The target was primosomal replication protein N.

Target sequence: MTPDADAAAERTSGTGGSNRVRLAGRLIERDALRQTPAGIDVIAFRVLHESQAMEAGGQREVRAEVDAVAFEGQARLLAGCGLDTALAVEGFLCARSRRSKRLVLHVTKLEFSEGD

Starting minibinder sequence: QSLEELMAQFYALAERAEDSEYGDLARAMARHLREAVEAGESDEELKRLLRIFIGALEYYEMESAEAQ

Predicted starting complex, target first:
């Protein structure tokens, strides 16, 4: 019996190694809210993350623009906010399809921040 | 709708997606759901996640059909 896999899962409370991304930023692009024929709300949007990291030579800017999609209640919340709204998203990254290398963040949690 | 009904709906969709271009996405959703169950998330939170995942798989399934 090799307990390494089981023990590792138990020792790393919070399950390390999963496909989970948390990103804080601003809403910079948003498509119109759409519905599938089954009535599922969907919205595609884009988040800009900007921050600074300290290195031995000084501060370095970090900038990332991330394509994202949200469904149901979260899609409706995003449809109601304006561009440049500060927010944090959590979800998982997956290519849009097996034929595409374009990554999309599929949002499972959404929070609006009051950074101002 | 019950958690059991939402689970059955999700896994039926995920099984259909398994060999499609959205198979990796379906597996990521199943993993995320399993992790939430193992973390002891409430039934309400699990239902919330399931509705999101069901919606996403239905959306991509319909997009794939429209591209044909």
């Amino acid at each position: 019996m090799t307990p390494d896999a089981d023990a590792a899962a138990e020792r790393t409370s919070g399950t390390g190694g999963s496909n989970r991304v948390r990103l804080a930023g601003r809403l910079i692009e948003r498509d119109a809210l759409r519905q599938t024929p089954a009535g599922i709300d969907v919205i595609a949007f884009r988040v800009l993350h900007e921050s600074q990291a300290m290195e031995a030579g000084g501060q370095r800017e970090v900038r990332a623009e991330v394509d994202a999609v949200a469904f149901e209640g979260q899609a409706r919340l995003l449809a109601g906010c304006g561009l440049d709204t500060a927010l944090a998203v959590e979800g998982f990254l997956c290519a849009r399809s097996r034929r595409s290398k374009r990554l999309v963040l599929h949002v499972t949690k959404l929070e609006f921040s009051e950074g101002d | 709708q019950s958690l059991e009904e939402l689970m059955a709906q999700f896994y039926a969709l995920a099984e259909r997606a398994e060999d499609s271009e959205y198979g990796d996405l379906a597996r990521a959703m199943a993993r995320h759901l399993r992790e939430a169950v193992e973390a002891g998330e409430s039934d309400e939170e699990l239902k919330r996640l399931l509705r999101i995942f069901i919606g996403a798989l239905e959306y991509y399934e319909m997009e794939s059909a429209e591209a044909q």

All structures here were predicted, and all binding outcomes were computed from their interfaces rather than measured.

The first trial made the edit M62N in the starting design, which served as the reference (the best design so far). M62, in binder helix 3, lay against target T36 and P37. The variant was expected to bind about as well, and the reference stayed as it was. N62 kept the contact with P37 but lost T36, which suggested that the long, nonpolar methionine added little here.

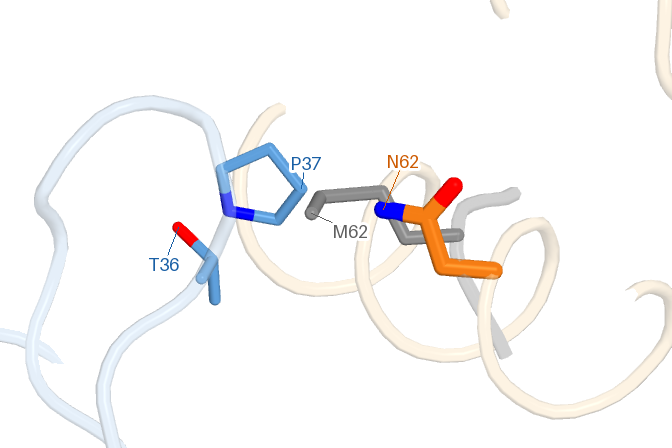
Binder edit M62N beside target T36 and P37, with the old side chain in gray, the new one in orange and target residues in blue. In every panel, a dashed line is a polar contact in that particular model; the text counts only contacts that most of the models share.

Trial 2 made the edit S20A in the loop between binder helices 1 and 2, where serine only grazed target R98. A weaker binder was expected, so serine stayed. The variant could not be placed on the target with confidence, leaving no contacts to explain the result. One possibility was that the serine hydroxyl helped to shape the loop.

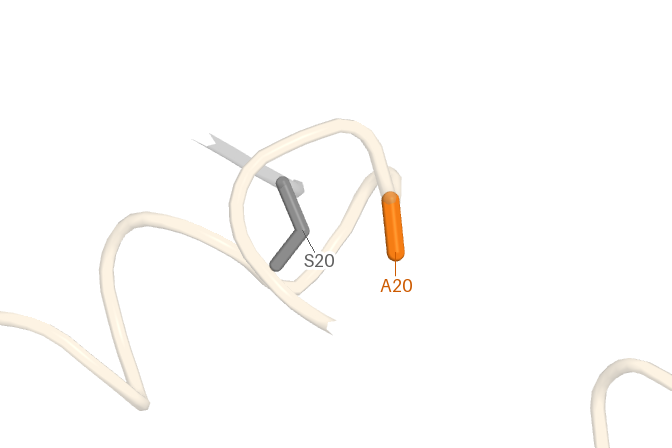
Binder edit S20A, with no target residue near enough to be drawn.

In trial 3, E63R reversed the charge of a helix 3 residue that lightly touched target R96. This design was expected to be a stronger binder and became the reference. R63 sat near the similarly positive R96, so the local contact did not explain the gain. Elsewhere, binder I52 came to rest against target T108, and the benefit may have been indirect.

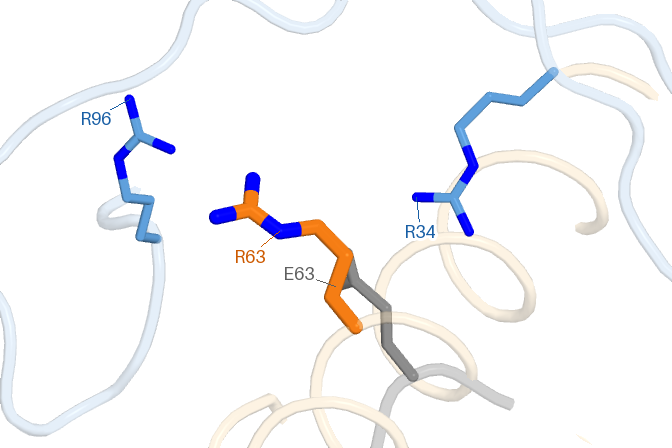
Binder edit E63R with target R34 and R96.

Trial 4 tested R31Q in helix 2, where the arginine formed a hydrogen bond to the backbone of target T15. Predicted binding was essentially unchanged, and the edit was not kept. Q31 only brushed target G14 and G17, while binder E35 gained a salt bridge with target R20. Either the original hydrogen bond was worth little or the new charge pair made up for it.

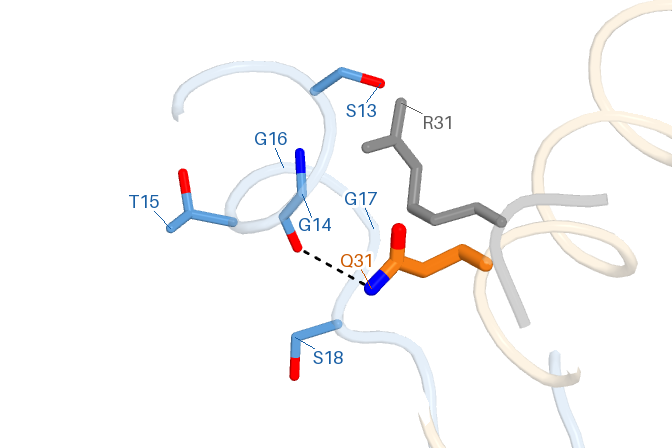
Binder edit R31Q beside the target stretch from S13 to S18.

Trial 5 introduced D24P in helix 2, replacing an aspartate that had only marginal contact with target R98 in the reference. The result was expected to be a weaker binder and was set aside. P24 packed against R98, but binder I52, Y59 and M62 lost their respective contacts with target T108, V69 and T36. Proline removed a negative charge near an arginine and restricted the backbone, and either change could have altered how the binder sat.

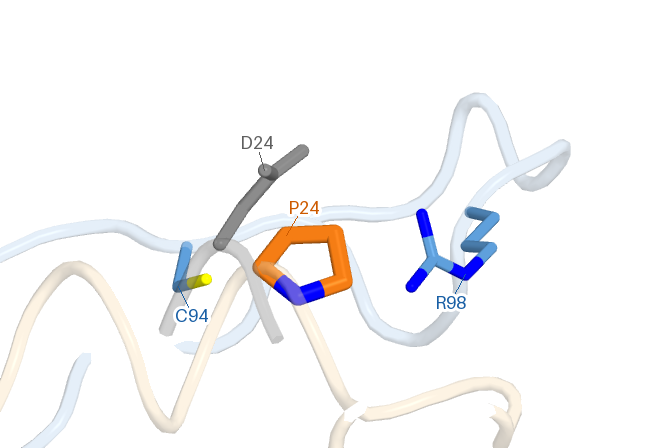
Binder edit D24P with target C94 and R98.

Trial 6 made the edit R48L in helix 3, at an arginine that was hydrogen-bonded to the backbone of target T108. The variant was expected to be a much weaker binder, and R48 was retained. L48 found no consistent partner on the target. Leucine probably lacked the reach and the polar tip needed to engage this part of the surface.

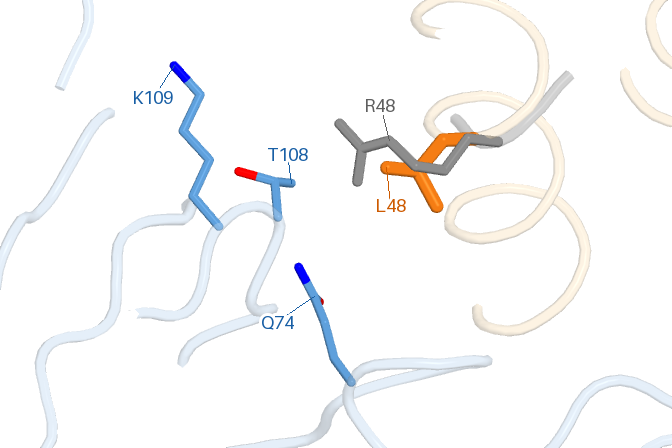
Binder edit R48L with target Q74, T108 and K109.

In trial 7, I52M changed a helix 3 residue that rested on target F71 and T108. The design was expected to be neither a stronger nor a weaker binder, so isoleucine stayed. M52 kept both contacts, as might suit a flexible, nonpolar side chain of similar volume. Binder R48 lost its hydrogen bond to the target T108 backbone without evident cost, suggesting that this bond alone did not account for the R48L result.

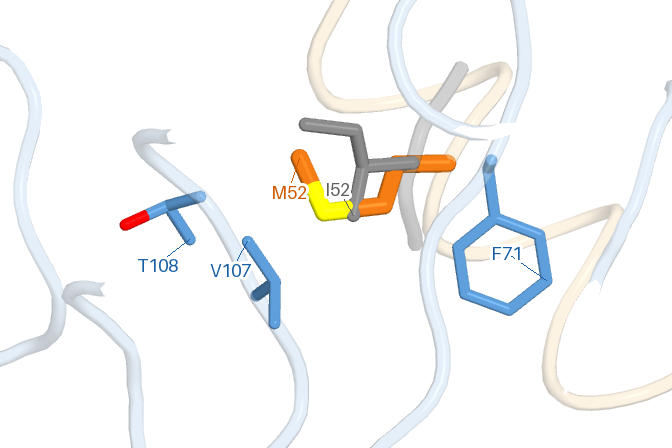
Binder edit I52M with target F71, V107 and T108.

Trial 8 tested R51Q in helix 3. The arginine lay against target I40 and E72 and formed a salt bridge with the latter. A much weaker binder was expected, and the edit was dropped. The prediction gave no reliable arrangement of the complex, so new contacts could not be read. The likely cause was that the shorter, neutral glutamine could not pair with the negative charge of E72.

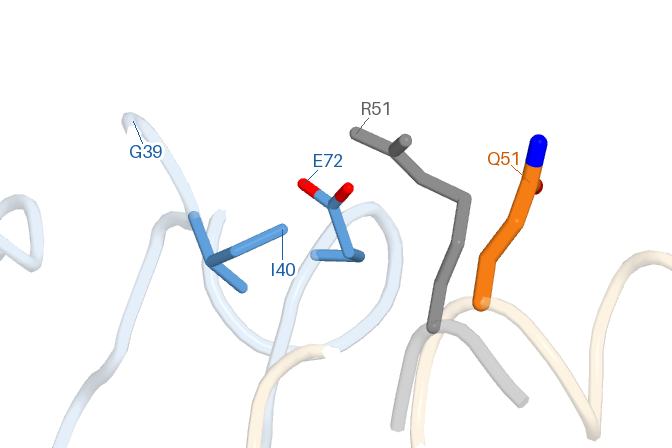
Binder edit R51Q with target G39, I40 and E72.

Trial 9 returned to the helix 2 aspartate that grazed target R98, with D24W. This variant was expected to be a far weaker binder and was not kept. Its position on the target was too uncertain to interpret. Like proline, tryptophan removed the negative charge near R98, and its bulk may also have been hard to fit beside that target loop.

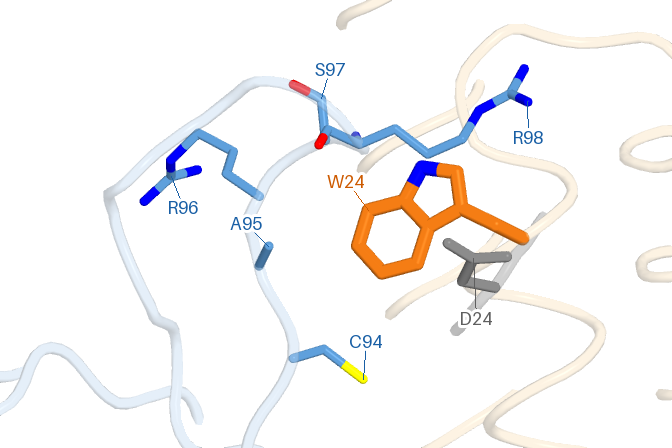
Binder edit D24W beside the target stretch from C94 to R98.

In trial 10, Y22H changed a binder loop residue that lightly touched target R96 and S97. The design was expected to be a weaker binder, leaving the reference unchanged. H22 formed a hydrogen bond to the R96 backbone and packed against S97. Farther away, binder Y59 gained contact with target F71, while binder I52 lost target T108. These mixed changes did not clearly explain the outcome, though the local gains may have come at a cost to the overall fit.

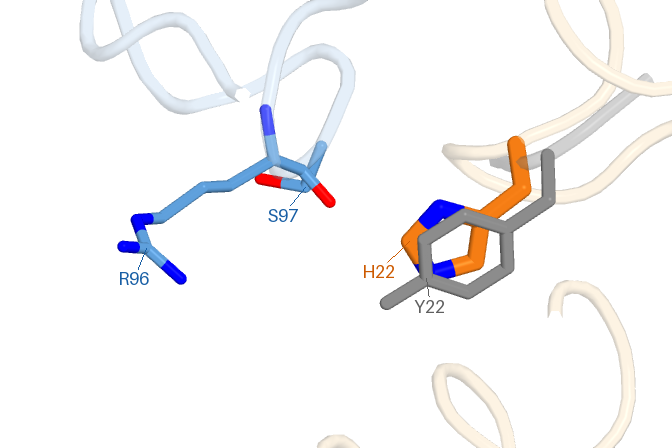
Binder edit Y22H with target R96 and S97.

Trial 11 made the edit E18L in helix 1, where glutamate had only glancing contact with target R98. The expectation was a weaker binder, and E18 stayed. L18 lay against target R11 and T12, near the start of that chain, and binder I52 lost its contact with target T108. The new packing may have been a poor exchange for a negative charge in the neighborhood of R98.

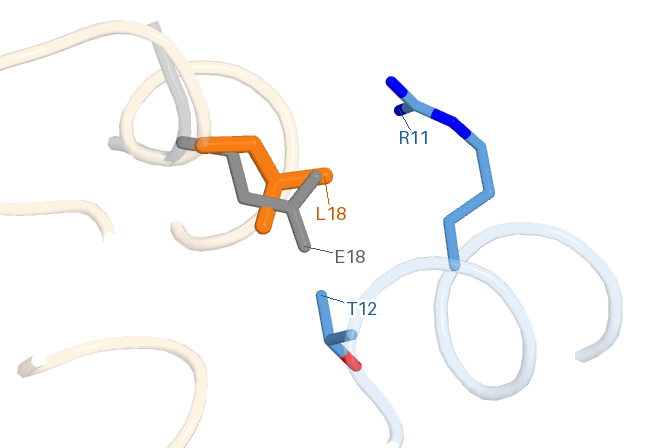
Binder edit E18L with target R11 and T12, the old binder overlaid on the new pose.

Trial 12 tested M29T in helix 2, at a methionine that packed against target F92. The variant was expected to be a much stronger binder and became the reference, now carrying E63R+M29T. T29 still touched F92, and binder A28 joined it there. Binder Y59 gained contact with target F71, although binder Y60 lost its hydrogen bond to target H106. The shorter side chain probably let helix 2 settle more closely around the F92 ring.

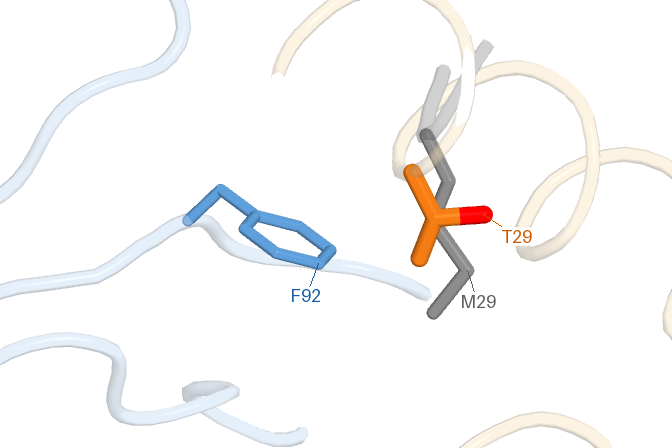
Binder edit M29T with target F92.

In trial 13, S20T replaced the binder loop serine that skimmed target R98. The design was expected to be a comparable binder and was not carried forward. T20 touched R98 just as lightly, and binder E21 gained packing against target S97. Tolerance of threonine but not alanine fitted a role for the hydroxyl, although the two edits were made in different references.

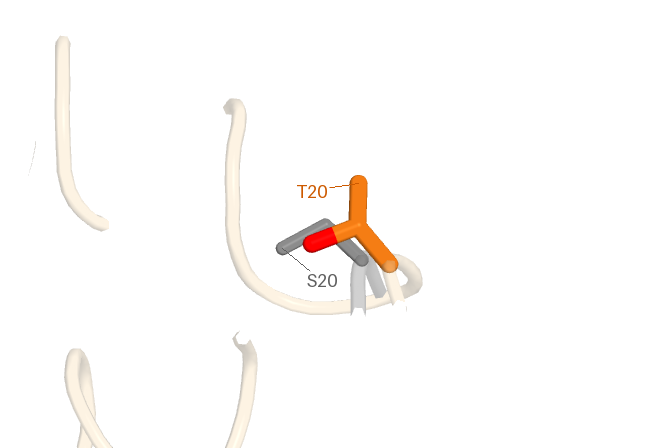
Binder edit S20T, with no target residue close enough to show.

Trial 14 introduced A56F in helix 3, where alanine sat against target F71. A weaker binder was expected, so alanine was kept. F56 reached target F71, F92 and H106. New hydrogen bonds also appeared, a backbone-mediated one between binder E18 and target R98 and another between binder Y60 and target H106. However, binder F53 lost its contact with F92. The added ring seemed to compete with existing packing, at a cost the extra contacts did not repay.

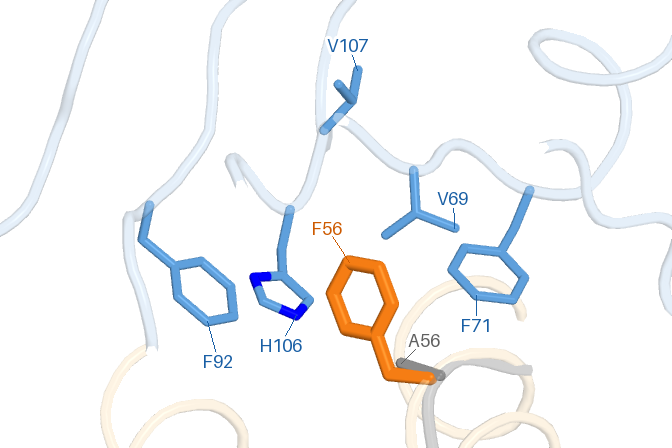
Binder edit A56F with target V69, F71, F92, H106 and V107.

Trial 15 made the edit F53A, removing the helix 3 ring that lay against target F92. This variant was expected to be a weaker binder and was discarded. A53 made no lasting contact, and the binder shifted on the target. Binder L25 lost target F92 and C94, and binder A28 also lost F92, although binder Y60 regained its hydrogen bond to target H106. F53 probably helped to seat both helices around F92.

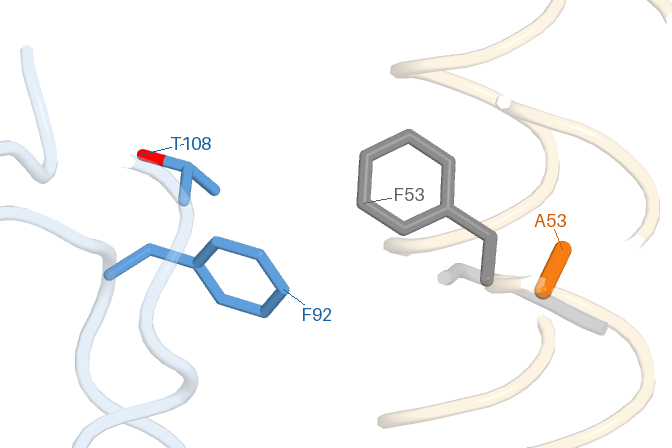
Binder edit F53A with target F92 and T108.

In trial 16, I52W enlarged a helix 3 residue that packed against target F71 in the current reference. The design was expected to be a much weaker binder, and I52 remained. W52 touched both F71 and target T108, but binder L25 came away from target F92. Since methionine had been tolerated here, the likely problem was the size and rigidity of tryptophan, which may have propped the surfaces apart.

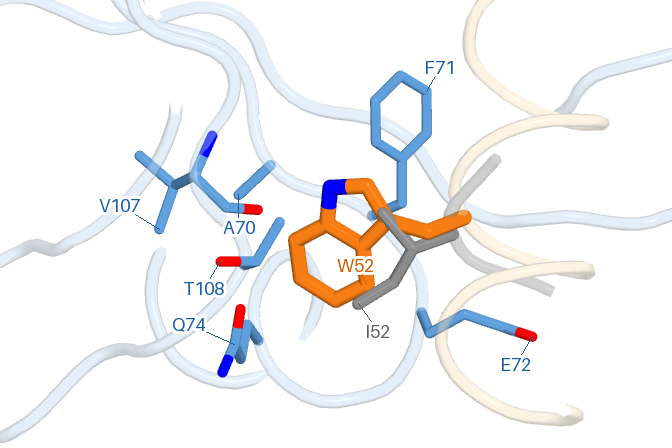
Binder edit I52W with target A70, F71, E72, Q74, V107 and T108.

Trial 17 tested L25D in helix 2, where leucine nestled against target F92, C94 and H106. A far weaker binder was expected, and the edit was not adopted. D25 only skimmed target C94 and A95. Binder A28 lost F92, while the hydrogen bond from binder Y60 to H106 returned. A short, charged side chain that is costly to strip of water was probably ill suited to this largely nonpolar patch.

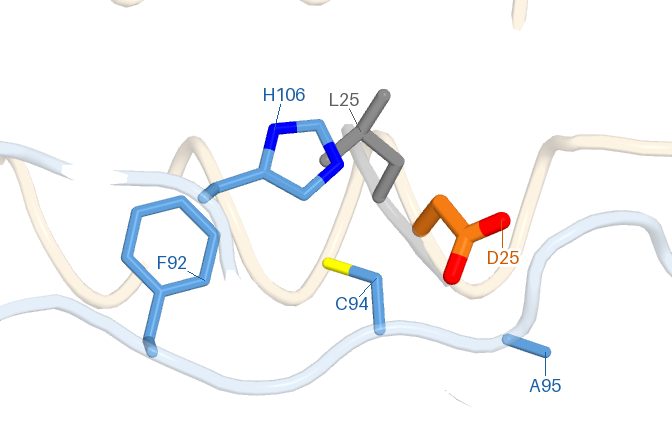
Binder edit L25D with target F92, C94, A95 and H106.

Trial 18 made the edit L25R at the same leucine, with its contacts to target F92, C94 and H106. This variant too was expected to be a much weaker binder, and leucine stayed. R25 lay along C94 and H106 and formed hydrogen bonds to H106 and the backbone of target A95, but it did not pack against F92. With both charges faring poorly, the position appeared to need nonpolar contact with F92 that hydrogen bonds could not replace.

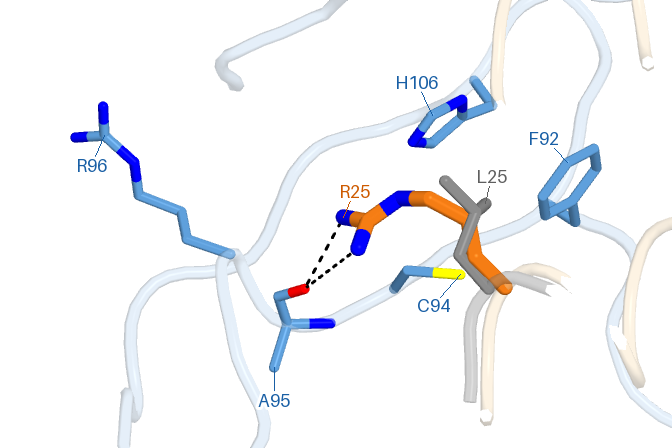
Binder edit L25R with target F92, C94, A95, R96 and H106.

Trial 19 made the edit Y22H in the reference carrying E63R+M29T, where the loop tyrosine had no consistent contact with the target. The design was expected to be a stronger binder and became the reference. H22 formed a hydrogen bond to the backbone of target R96 and packed against target S97, and binder E21 also gained contact with S97. Histidine had made the same contacts in trial 10, with the opposite outcome, and the two backgrounds differed only by M29T. The fit allowed by T29 may have let the loop engage without a penalty elsewhere.

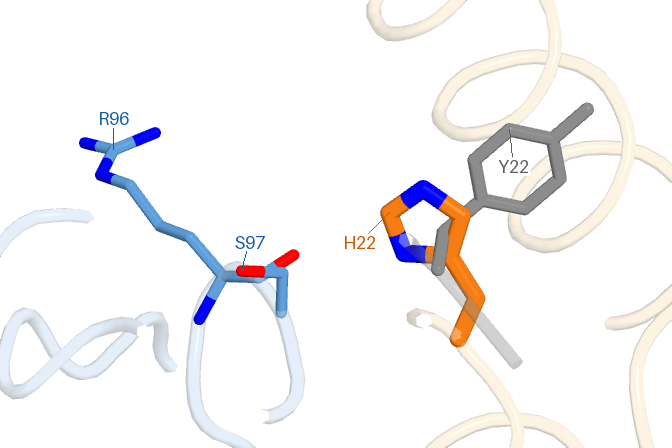
Binder edit Y22H beside target R96 and S97.

The best design overall carried Y22H+M29T+E63R. It was expected to be a much stronger binder than the starting design, and its interface was predicted with confidence.

Final minibinder sequence: QSLEELMAQFYALAERAEDSEHGDLARATARHLREAVEAGESDEELKRLLRIFIGALEYYEMRSAEAQ

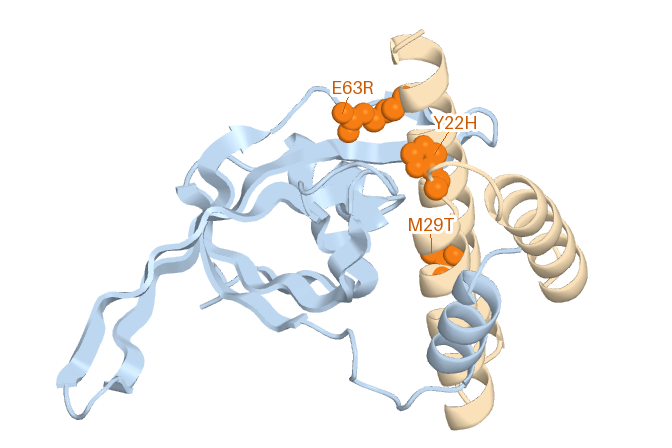
The whole final complex, with the target in pale blue, the binder in pale orange and the side chains changed by Y22H+M29T+E63R as orange spheres.

Taken together, the predictions favored a closely fitted, mostly nonpolar binder face over target F71, F92, C94 and H106. On the binder this meant leucine at 25, an aromatic ring at 53, a medium-sized nonpolar side chain at 52 and compact residues at 29 and 56, with A28, Y59 and Y60 adding packing. Around that core, the predictions favored binder arginines at 48, near target T108, and at 51, paired with target E72. Beside the target loop from R96 to R98, they favored acidic binder residues at 18 and 24, a small hydroxyl-bearing residue at 20, and histidine at 22 once T29 was present. Arginine was preferred to glutamate at binder position 63 for no clear structural reason, while positions 31 and 62 each tolerated a neutral polar replacement.

The predictions disfavored either charge at binder position 25, large rings at 52 or 56, proline or tryptophan at 24, and the removal of R48, R51 or F53. Extra contacts were a poor guide on their own, and every variant seen to give up packing against target F92 was expected to be a weaker binder, whatever it gained elsewhere.